# Substitutions at the interface between an antibody Fv and a FeoA family protein

An arginine on a β-strand marked the binding site on the target, a FeoA family protein from Vibrionaceae, and both chains of the starting antibody Fv converged on it. Every structure and binding outcome described here was computed, and none was measured.

Target sequence: MFGFFKKNKEKHSQQDQQKTLFGAALHTEHKIKQIRQEDQEMAYFLNTLGCFEGEPVTIVSVLSDTYVISVKDARYSIDSDLAKTVVLY

Starting design: VH: QVHLVQSGAEVKEPGSSVTVSCKASGGSLRDFTLSWVRQAPGQGLEWMGGIIPVYGKATSAQRFQGRVTFTADESTTTVYMDLSSLRSDDTAVYYCARIPLPAVYQPIYRIPDGFHSWGQGTLVTVSS VL: EIVMTQSPATLSLSSGERATLSCRASRSVYKFLAWYQQKPGQAPRLLIYDASKRETGFSARFAGSGSGTEFTLTISSLQSEDSAIYYCQQSNIGFKYTFGQGTKVEIK

The two are predicted to dock like this:
């Protein structure tokens, strides 16, 4: 196959290879690897909730595009776009 | 301090429908989720479903899917439960109950684990 | 669906005694378990959330414990106003909930 991926498809494939909260297993304790920095104000705010490298996070439920997560014994509702910013080990 | 006031008791024929309203005072519908819980005479609590107004989403327990509908009217801060195809075993007290959903940094909301406010209950009797 | 099973169905004790109420989940609900008190003719009141956190307005005589599938509500010294039905409730799936069938606590 001599056709190579379009630039957009290559970027999409690299993003799909990073494990994030988006689409991750529910009811499983995950470990945060990093918070993506495209929105630095939001990334800083997630840090204030306890979303640091090495910290546990659990997906309690998913309803459509809404993720309910547990961090530091508190529960938060976030959208799927934010779930994609939380990279996991 | 949020008060939930429900509509009055109803007597219904089998096969008909009922609408129970729940008016919230002391807050905006965007600040919470609202569930419906029923209790048949002498029986325990049964969660039916509810609405998450800020997300425009509703969910229901499997056993009620297809015959229960939840709607909200933000202008009157009122939520409605419509139950269709009534049967005698739908005779129960119907409660609305809320979970606060305060925004900590939009679109992030903190979710406490429990129904902090309950309506007074609405008796729906389905004649046999 | 997560099934919540409470025991015993009825607990009859004298004033001042220690009551122990059990709640078992059909699979792990982690710490996401609440307890409610319901007196005759009244709506339920939230008593305990997150397995062990007591809601404002309840005496320290009420204590919740447990995690995973096994949970306990303890009333350390029963008083007449504690006569009620107690329900456990899980919210492990978020915005979807299941109640136990209740434990009736009777005084005297």

Antibody residues carry the prefix H: (heavy) or L: (light) and are numbered sequentially along each chain. Target residues have no prefix.

In the starting model, Arg75 formed a salt bridge with H:Asp113 and met L:Phe32 and L:Ser91. CDR-H3 made backbone hydrogen bonds with Arg75 and Ser77 and covered a hydrophobic patch comprising Met42, Phe45, Leu49, Tyr76, Ile78 and Leu82. CDR-H2 lay near Leu63 and Thr66, and the light chain extended towards Val60 and His27. Each round was compared with the baseline, the best design up to that point.

## 1. L:Asn92Leu

L:Asn92 in CDR-L3, which only grazed Val60 and Ser61, was replaced by leucine. The variant was predicted to bind far worse and was discarded. It could not be placed reliably on the target, and the asparagine's slight contacts did not explain so large a loss.

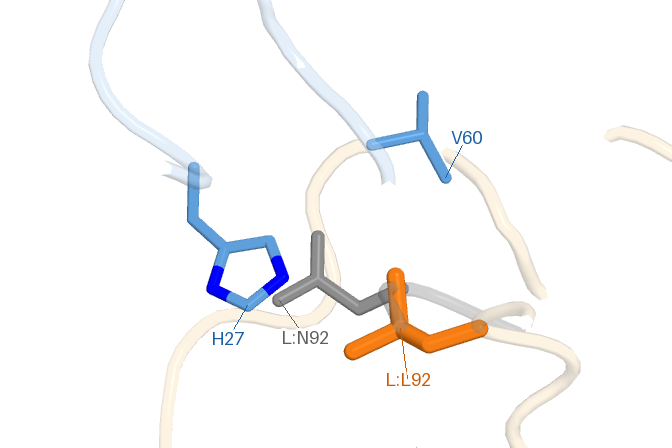
L:Asn92Leu near His27 and Val60, with the old side chain in gray, the new one in orange and target residues in blue. Only one of the repeated predictions is pictured each time, with dashes for its possible hydrogen bonds; only those that persist from model to model count as bonds in the text.

## 2. H:Val104Ala

This substitution shortened a CDR-H3 valine that rested against Phe45 and Tyr76. The modelled interface deteriorated sharply, so valine stayed. No dependable binding orientation emerged, probably because a lone methyl group covered too little of the two aromatic rings.

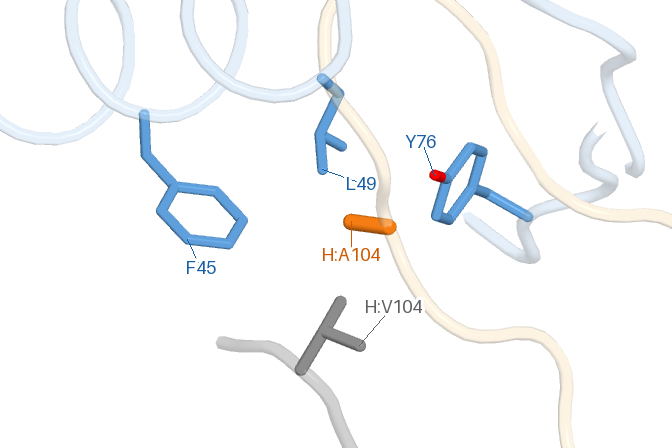
H:Val104Ala, superimposed on the earlier design's pose, beside Phe45, Leu49 and Tyr76.

## 3. L:Lys96Ile

Isoleucine replaced L:Lys96, a CDR-L3 residue with no persistent target contact. This design was predicted to bind better and became the baseline. The isoleucine made no lasting contact either, so the benefit was presumably indirect, perhaps through packing within the antibody.

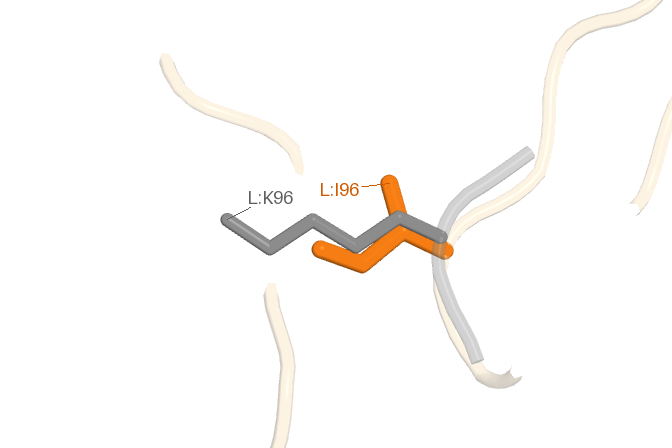
L:Lys96Ile, with no target residue close enough to be drawn.

## 4. L:Tyr30Glu

In the new baseline, L:Tyr30 of CDR-L1 leaned on Thr58. With glutamate in its place, the Fv was predicted to bind much worse, and the change was dropped. The complex had no reliable arrangement, suggesting that a negative charge was a poor replacement for an aromatic ring at this edge of the site.

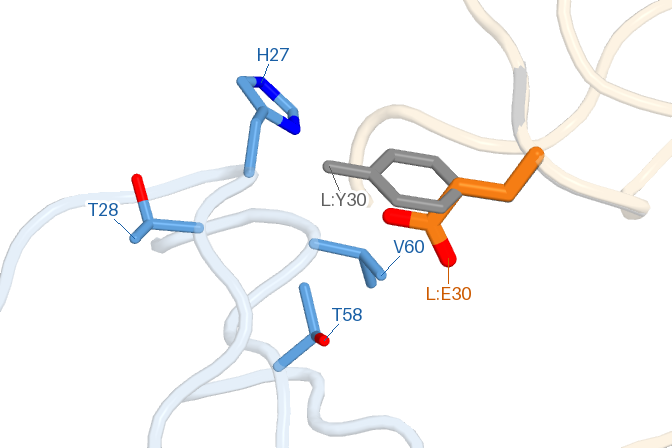
L:Tyr30Glu, overlaid on the earlier design's pose, with His27, Thr28, Thr58 and Val60.

## 5. H:Tyr109Gln and L:Phe32Met

Two aromatic residues were replaced together: H:Tyr109, whose backbone paired with that of Ser77, and L:Phe32, which lay against Ser70 and Arg75. The modelled interface deteriorated severely, and neither substitution was kept. The variant's position on the target was uncertain. Glutamine could in principle have made the same backbone bond, so altered loop shape or loss of the ring beside Arg75 seemed plausible causes, but the two effects could not be separated.

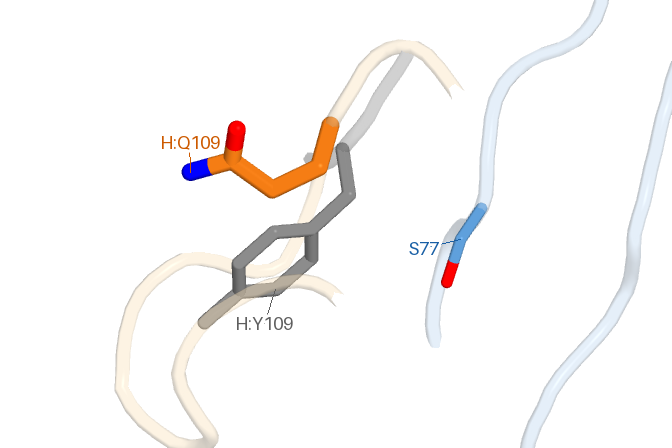
H:Tyr109Gln next to Ser77.

## 6. H:Tyr105Ser

H:Tyr105 in CDR-H3 covered the helical residues Glu41, Met42 and Phe45 and hydrogen-bonded to Glu41. The serine variant was predicted to bind far worse and was rejected. Serine retained only the Phe45 contact, while H:Val104 lost Phe45 and H:Ile108 lost Met42. The large ring apparently helped to seat its neighbours on the helix as well.

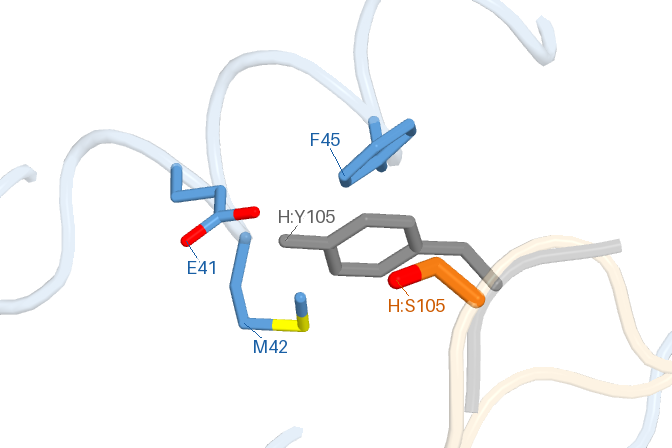
H:Tyr105Ser with Glu41, Met42 and Phe45.

## 7. H:Pro107Ser

Serine was introduced at H:Pro107, which brushed Met42, Ser77, Ile78 and Asp79 from CDR-H3. Predicted binding was essentially unchanged, and the baseline stood. Serine kept these light contacts except for Met42, and H:Ile108 lost its packing against Leu49. Neither that packing nor the rigidity of proline appeared essential.

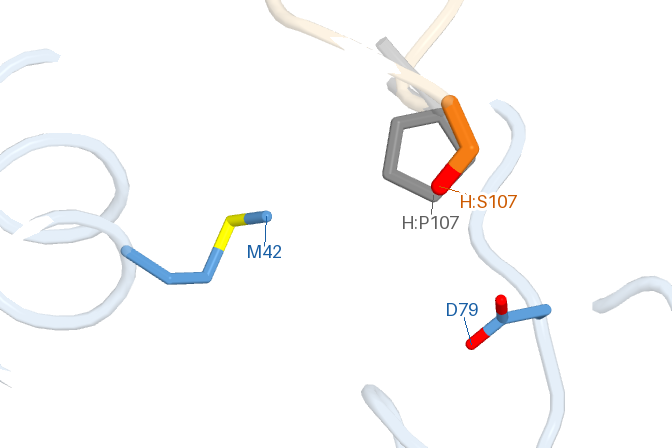
H:Pro107Ser near Met42 and Asp79.

## 8. H:Pro107Gly and L:Ile93Leu

The same proline became glycine, while leucine replaced L:Ile93 in CDR-L3, which met Ser61 through both packing and a backbone hydrogen bond. The modelled interface improved, and both substitutions were carried forward. Glycine skimmed Ser77, Ile78 and Asp79, leucine kept only the hydrogen bond, and L:Phe95 gained contact with Ser77. A small resettling of the loops may have helped, although neither substitution could be credited alone.

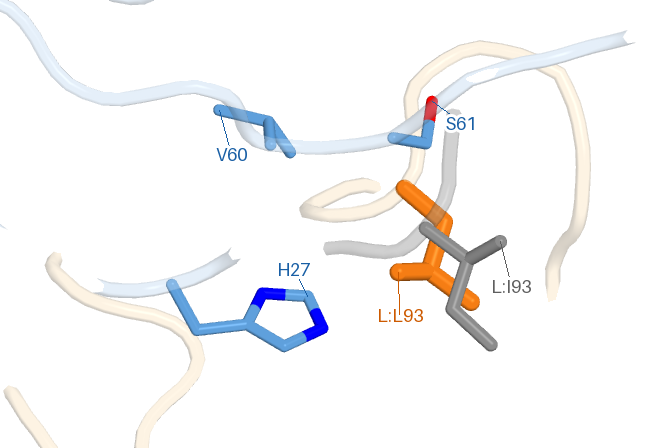
L:Ile93Leu with His27, Val60 and Ser61.

## 9. H:Tyr55Val

H:Tyr55 in CDR-H2 lay across Thr66 and Ser77 and hydrogen-bonded to the latter. Changing it to valine gave a design that was predicted to bind worse and was set aside. Valine made no steady target contact, and L:Phe95 lost Val68 and Ser77, although L:Tyr30 gained His27. The short, branched side chain probably could not span the distance to the target's sheet.

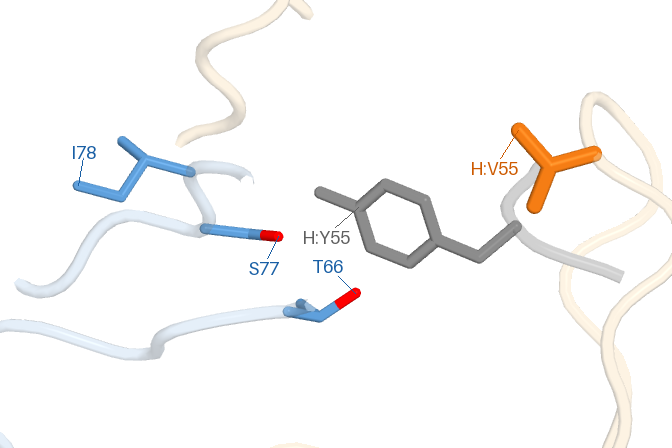
H:Tyr55Val with Thr66, Ser77 and Ile78.

## 10. H:Gly107His and L:Tyr30Phe

Both original residues had only marginal contacts, H:Gly107 with Ser77, Ile78 and Asp79, and L:Tyr30 with His27 and Thr58. The double substitution left the modelled interface about as good as before and was not adopted. Histidine remained as peripheral as glycine, and phenylalanine settled against Thr58. Unless opposing effects cancelled, H:107 tolerated extra bulk and L:30 did not need its hydroxyl.

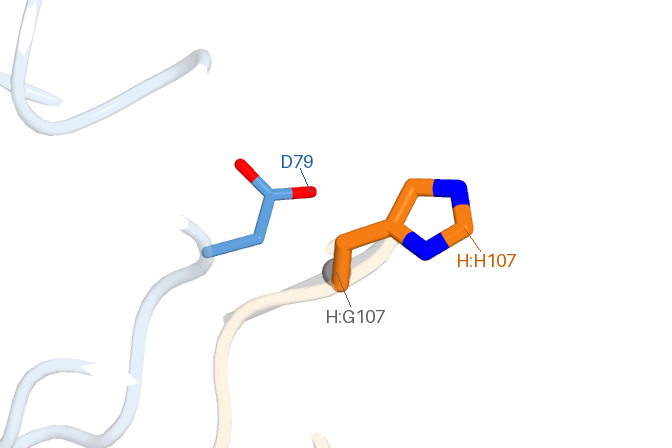
H:Gly107His beside Asp79.

## 11. L:Phe32Tyr and L:Gly94Trp

This round added a hydroxyl to L:Phe32, which flanked Arg75, and put tryptophan at L:Gly94, which lightly touched Ser61, Val68 and Arg75. The modelled interface deteriorated, so the baseline was retained. Tyrosine contacted Val60 as well as Arg75, tryptophan reached Val68, and L:Tyr30 gained His27. However, packing was lost between H:Tyr55 and Ser77, H:Thr59 and Leu63, and L:Lys31 and Asp73. The added bulk may have made local contacts at the cost of shifting the rest of the Fv.

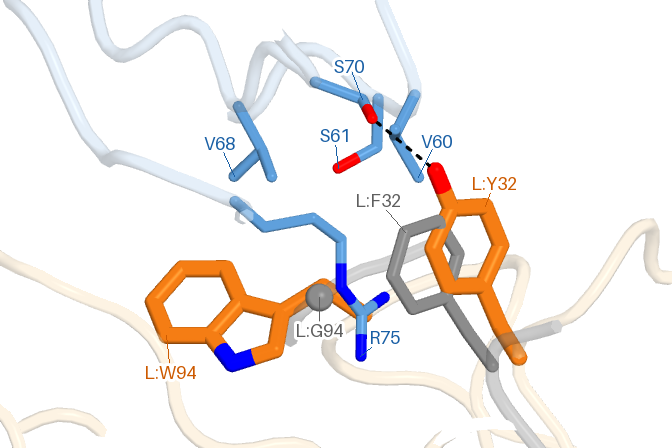
L:Phe32Tyr and L:Gly94Trp with Val60, Ser61, Val68, Ser70 and Arg75.

## 12. H:Lys57Thr

Threonine took the place of H:Lys57, a CDR-H2 residue resting on Leu63. The variant was predicted to bind about equally well, and lysine was kept. Threonine also rested on Leu63, so this contact seemed to require neither a long side chain nor a positive charge.

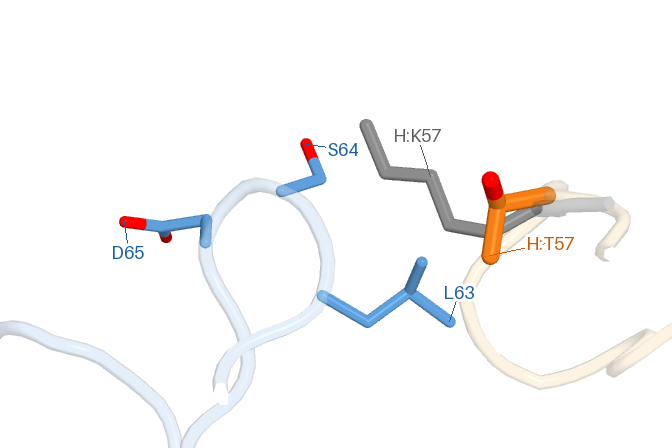
H:Lys57Thr near Leu63, Ser64 and Asp65.

## 13. H:Tyr55Asn and L:Tyr30Phe

H:Tyr55, the partner of Thr66 and Ser77, became asparagine, and L:Tyr30, loosely adjoining His27 and Thr58, again became phenylalanine. This combination was predicted to bind worse and went no further. Phenylalanine packed against His27, whereas asparagine scarcely reached Thr66 and made no bond to Ser77. Because L:Tyr30Phe had been tolerated in round 10, loss of the ring at H:55 was the likelier cause, in line with the valine result.

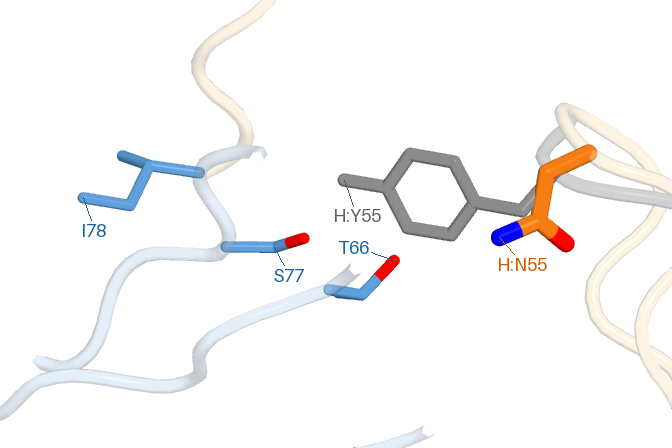
H:Tyr55Asn with Thr66, Ser77 and Ile78.

## 14. L:Asn92Leu

The substitution from round 1 was repeated on the current baseline, where L:Asn92 grazed Val60 and Arg75. This time the modelled interface improved, and leucine was adopted. It packed against Val60, a suitable nonpolar partner, while H:Lys57 gained hydrogen bonds to Thr66 and the backbone of Leu63.

The two backgrounds differed only by L:Lys96Ile, L:Ile93Leu and H:Pro107Gly. Two of these lay in the same loop as L:92 and may have allowed it to present leucine favorably. The effect of a substitution thus depended on the sequence around it.

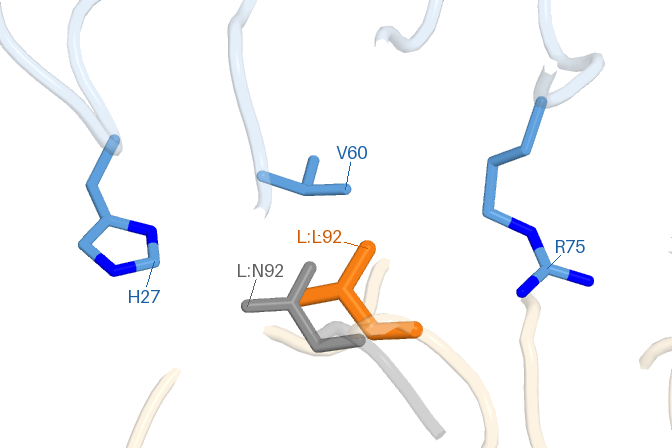
L:Asn92Leu with His27, Val60 and Arg75.

## 15. H:Pro112Leu

H:Pro112 sat between two CDR-H3 residues that engaged Arg75, but hardly touched the arginine itself. With leucine there, the design was predicted to bind better and became the baseline. Leucine's contact was equally faint, so the contacts did not explain the gain. Release of proline's backbone constraint was one possibility.

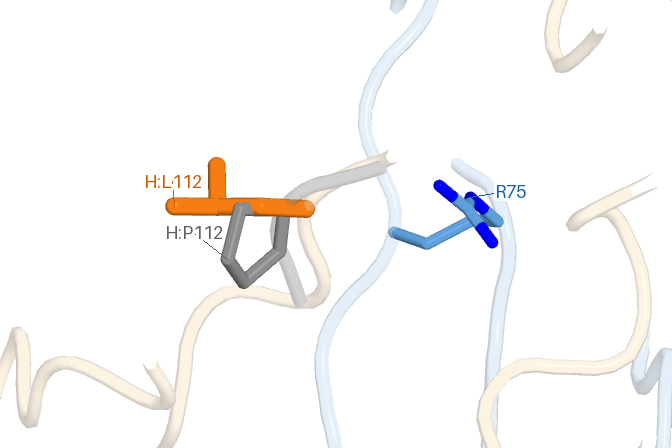
H:Pro112Leu near Arg75.

## 16. H:Tyr55Phe and L:Arg27Lys

Phenylalanine replaced H:Tyr55, still against Thr66 and bonded to Ser77, and lysine replaced L:Arg27 in CDR-L1, which packed against and hydrogen-bonded to His27. Little changed in predicted binding, and the baseline remained. Phenylalanine preserved the packing on Thr66 and Ser77 without the hydrogen bond, while lysine lost steady contact with the target. Elsewhere H:Ile108 gained Met42, H:Arg110 lost Ala74 and L:Phe95 lost Ser77. Together with the valine and asparagine variants, this suggested that the ring at H:55 mattered more than its hydroxyl.

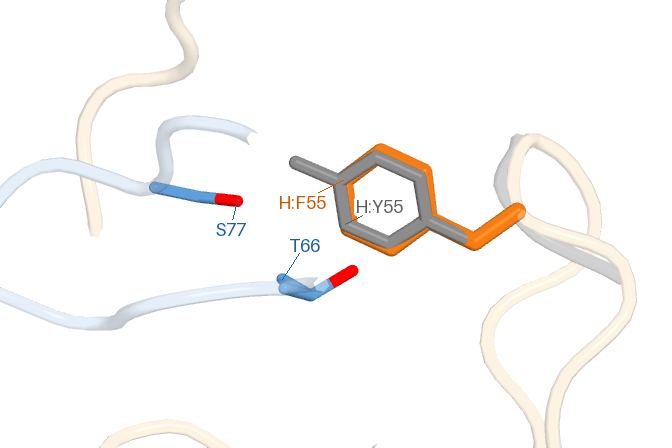
H:Tyr55Phe beside Thr66 and Ser77.

## 17. H:Ile108Asp

Aspartate was substituted for H:Ile108, which nestled among Phe45, Tyr76, Ile78 and Leu82. The modelled interface deteriorated drastically, and isoleucine stayed. No trustworthy pose was obtained, most likely because a carboxylate would have had to shed its water to enter a hydrophobic pocket with no compensating charge.

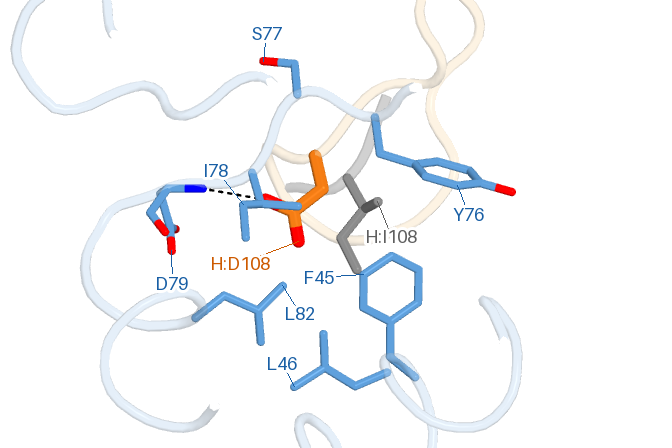
H:Ile108Asp with Phe45, Leu46, Tyr76, Ile78, Leu82 and neighbouring target residues.

## 18. H:Leu112Tyr

H:Leu112, in glancing contact with Arg75, was exchanged for tyrosine. The modelled interface neither improved nor deteriorated appreciably, and leucine was retained. Tyrosine touched Arg75 just as lightly. The similar behavior of two different side chains suggested that the earlier gain had come from removing proline, or from bulk that either could supply.

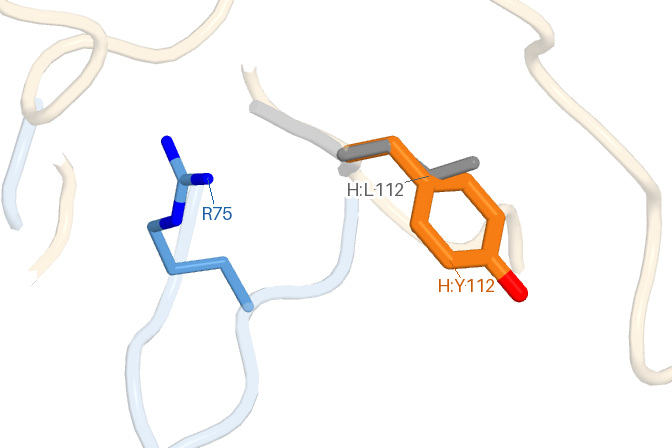
H:Leu112Tyr near Arg75.

## Final design and preferences of the target

The best design was the baseline established in round 15. It carried H:Pro107Gly, H:Pro112Leu, L:Asn92Leu, L:Ile93Leu and L:Lys96Ile. It was predicted to bind far better than the starting Fv, and its interface was modelled with confidence.

Final design: VH: QVHLVQSGAEVKEPGSSVTVSCKASGGSLRDFTLSWVRQAPGQGLEWMGGIIPVYGKATSAQRFQGRVTFTADESTTTVYMDLSSLRSDDTAVYYCARIPLPAVYQGIYRILDGFHSWGQGTLVTVSS VL: EIVMTQSPATLSLSSGERATLSCRASRSVYKFLAWYQQKPGQAPRLLIYDASKRETGFSARFAGSGSGTEFTLTISSLQSEDSAIYYCQQSLLGFIYTFGQGTKVEIK

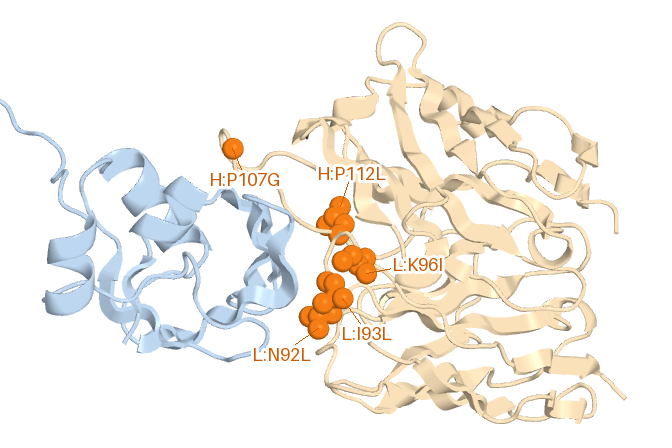
The whole final complex, with the target in pale blue, the binder in pale orange and the side chains that differ from the start as orange spheres.

The predictions favored a binder that covered the patch around Phe45 and Tyr76 with hydrophobic CDR-H3 side chains: branched aliphatic residues at H:104 and H:108 and a large aromatic at H:105. They also favored an aromatic ring at H:55, over Thr66 and Ser77, and probably another at L:30. The best model retained the backbone pairing of H:Tyr109 and H:Ile111 with the target strand, and enclosed Arg75 with H:Asp113, L:Phe32 and the CDR-L3 backbone, although these interactions were not probed individually.

The predicted gains arose around that core, from isoleucine in place of lysine at L:96, leucine or tyrosine in place of proline at H:112, the paired changes at H:107 and L:93, and leucine at L:92 once the earlier substitutions were present. H:57 and H:107 tolerated the alternatives tried. The predictions disfavored shrinking H:55, H:104 or H:105, placing an acidic residue at H:108 or L:30, removing the rings at H:109 and L:32 together, and enlarging L:32 and L:94 together.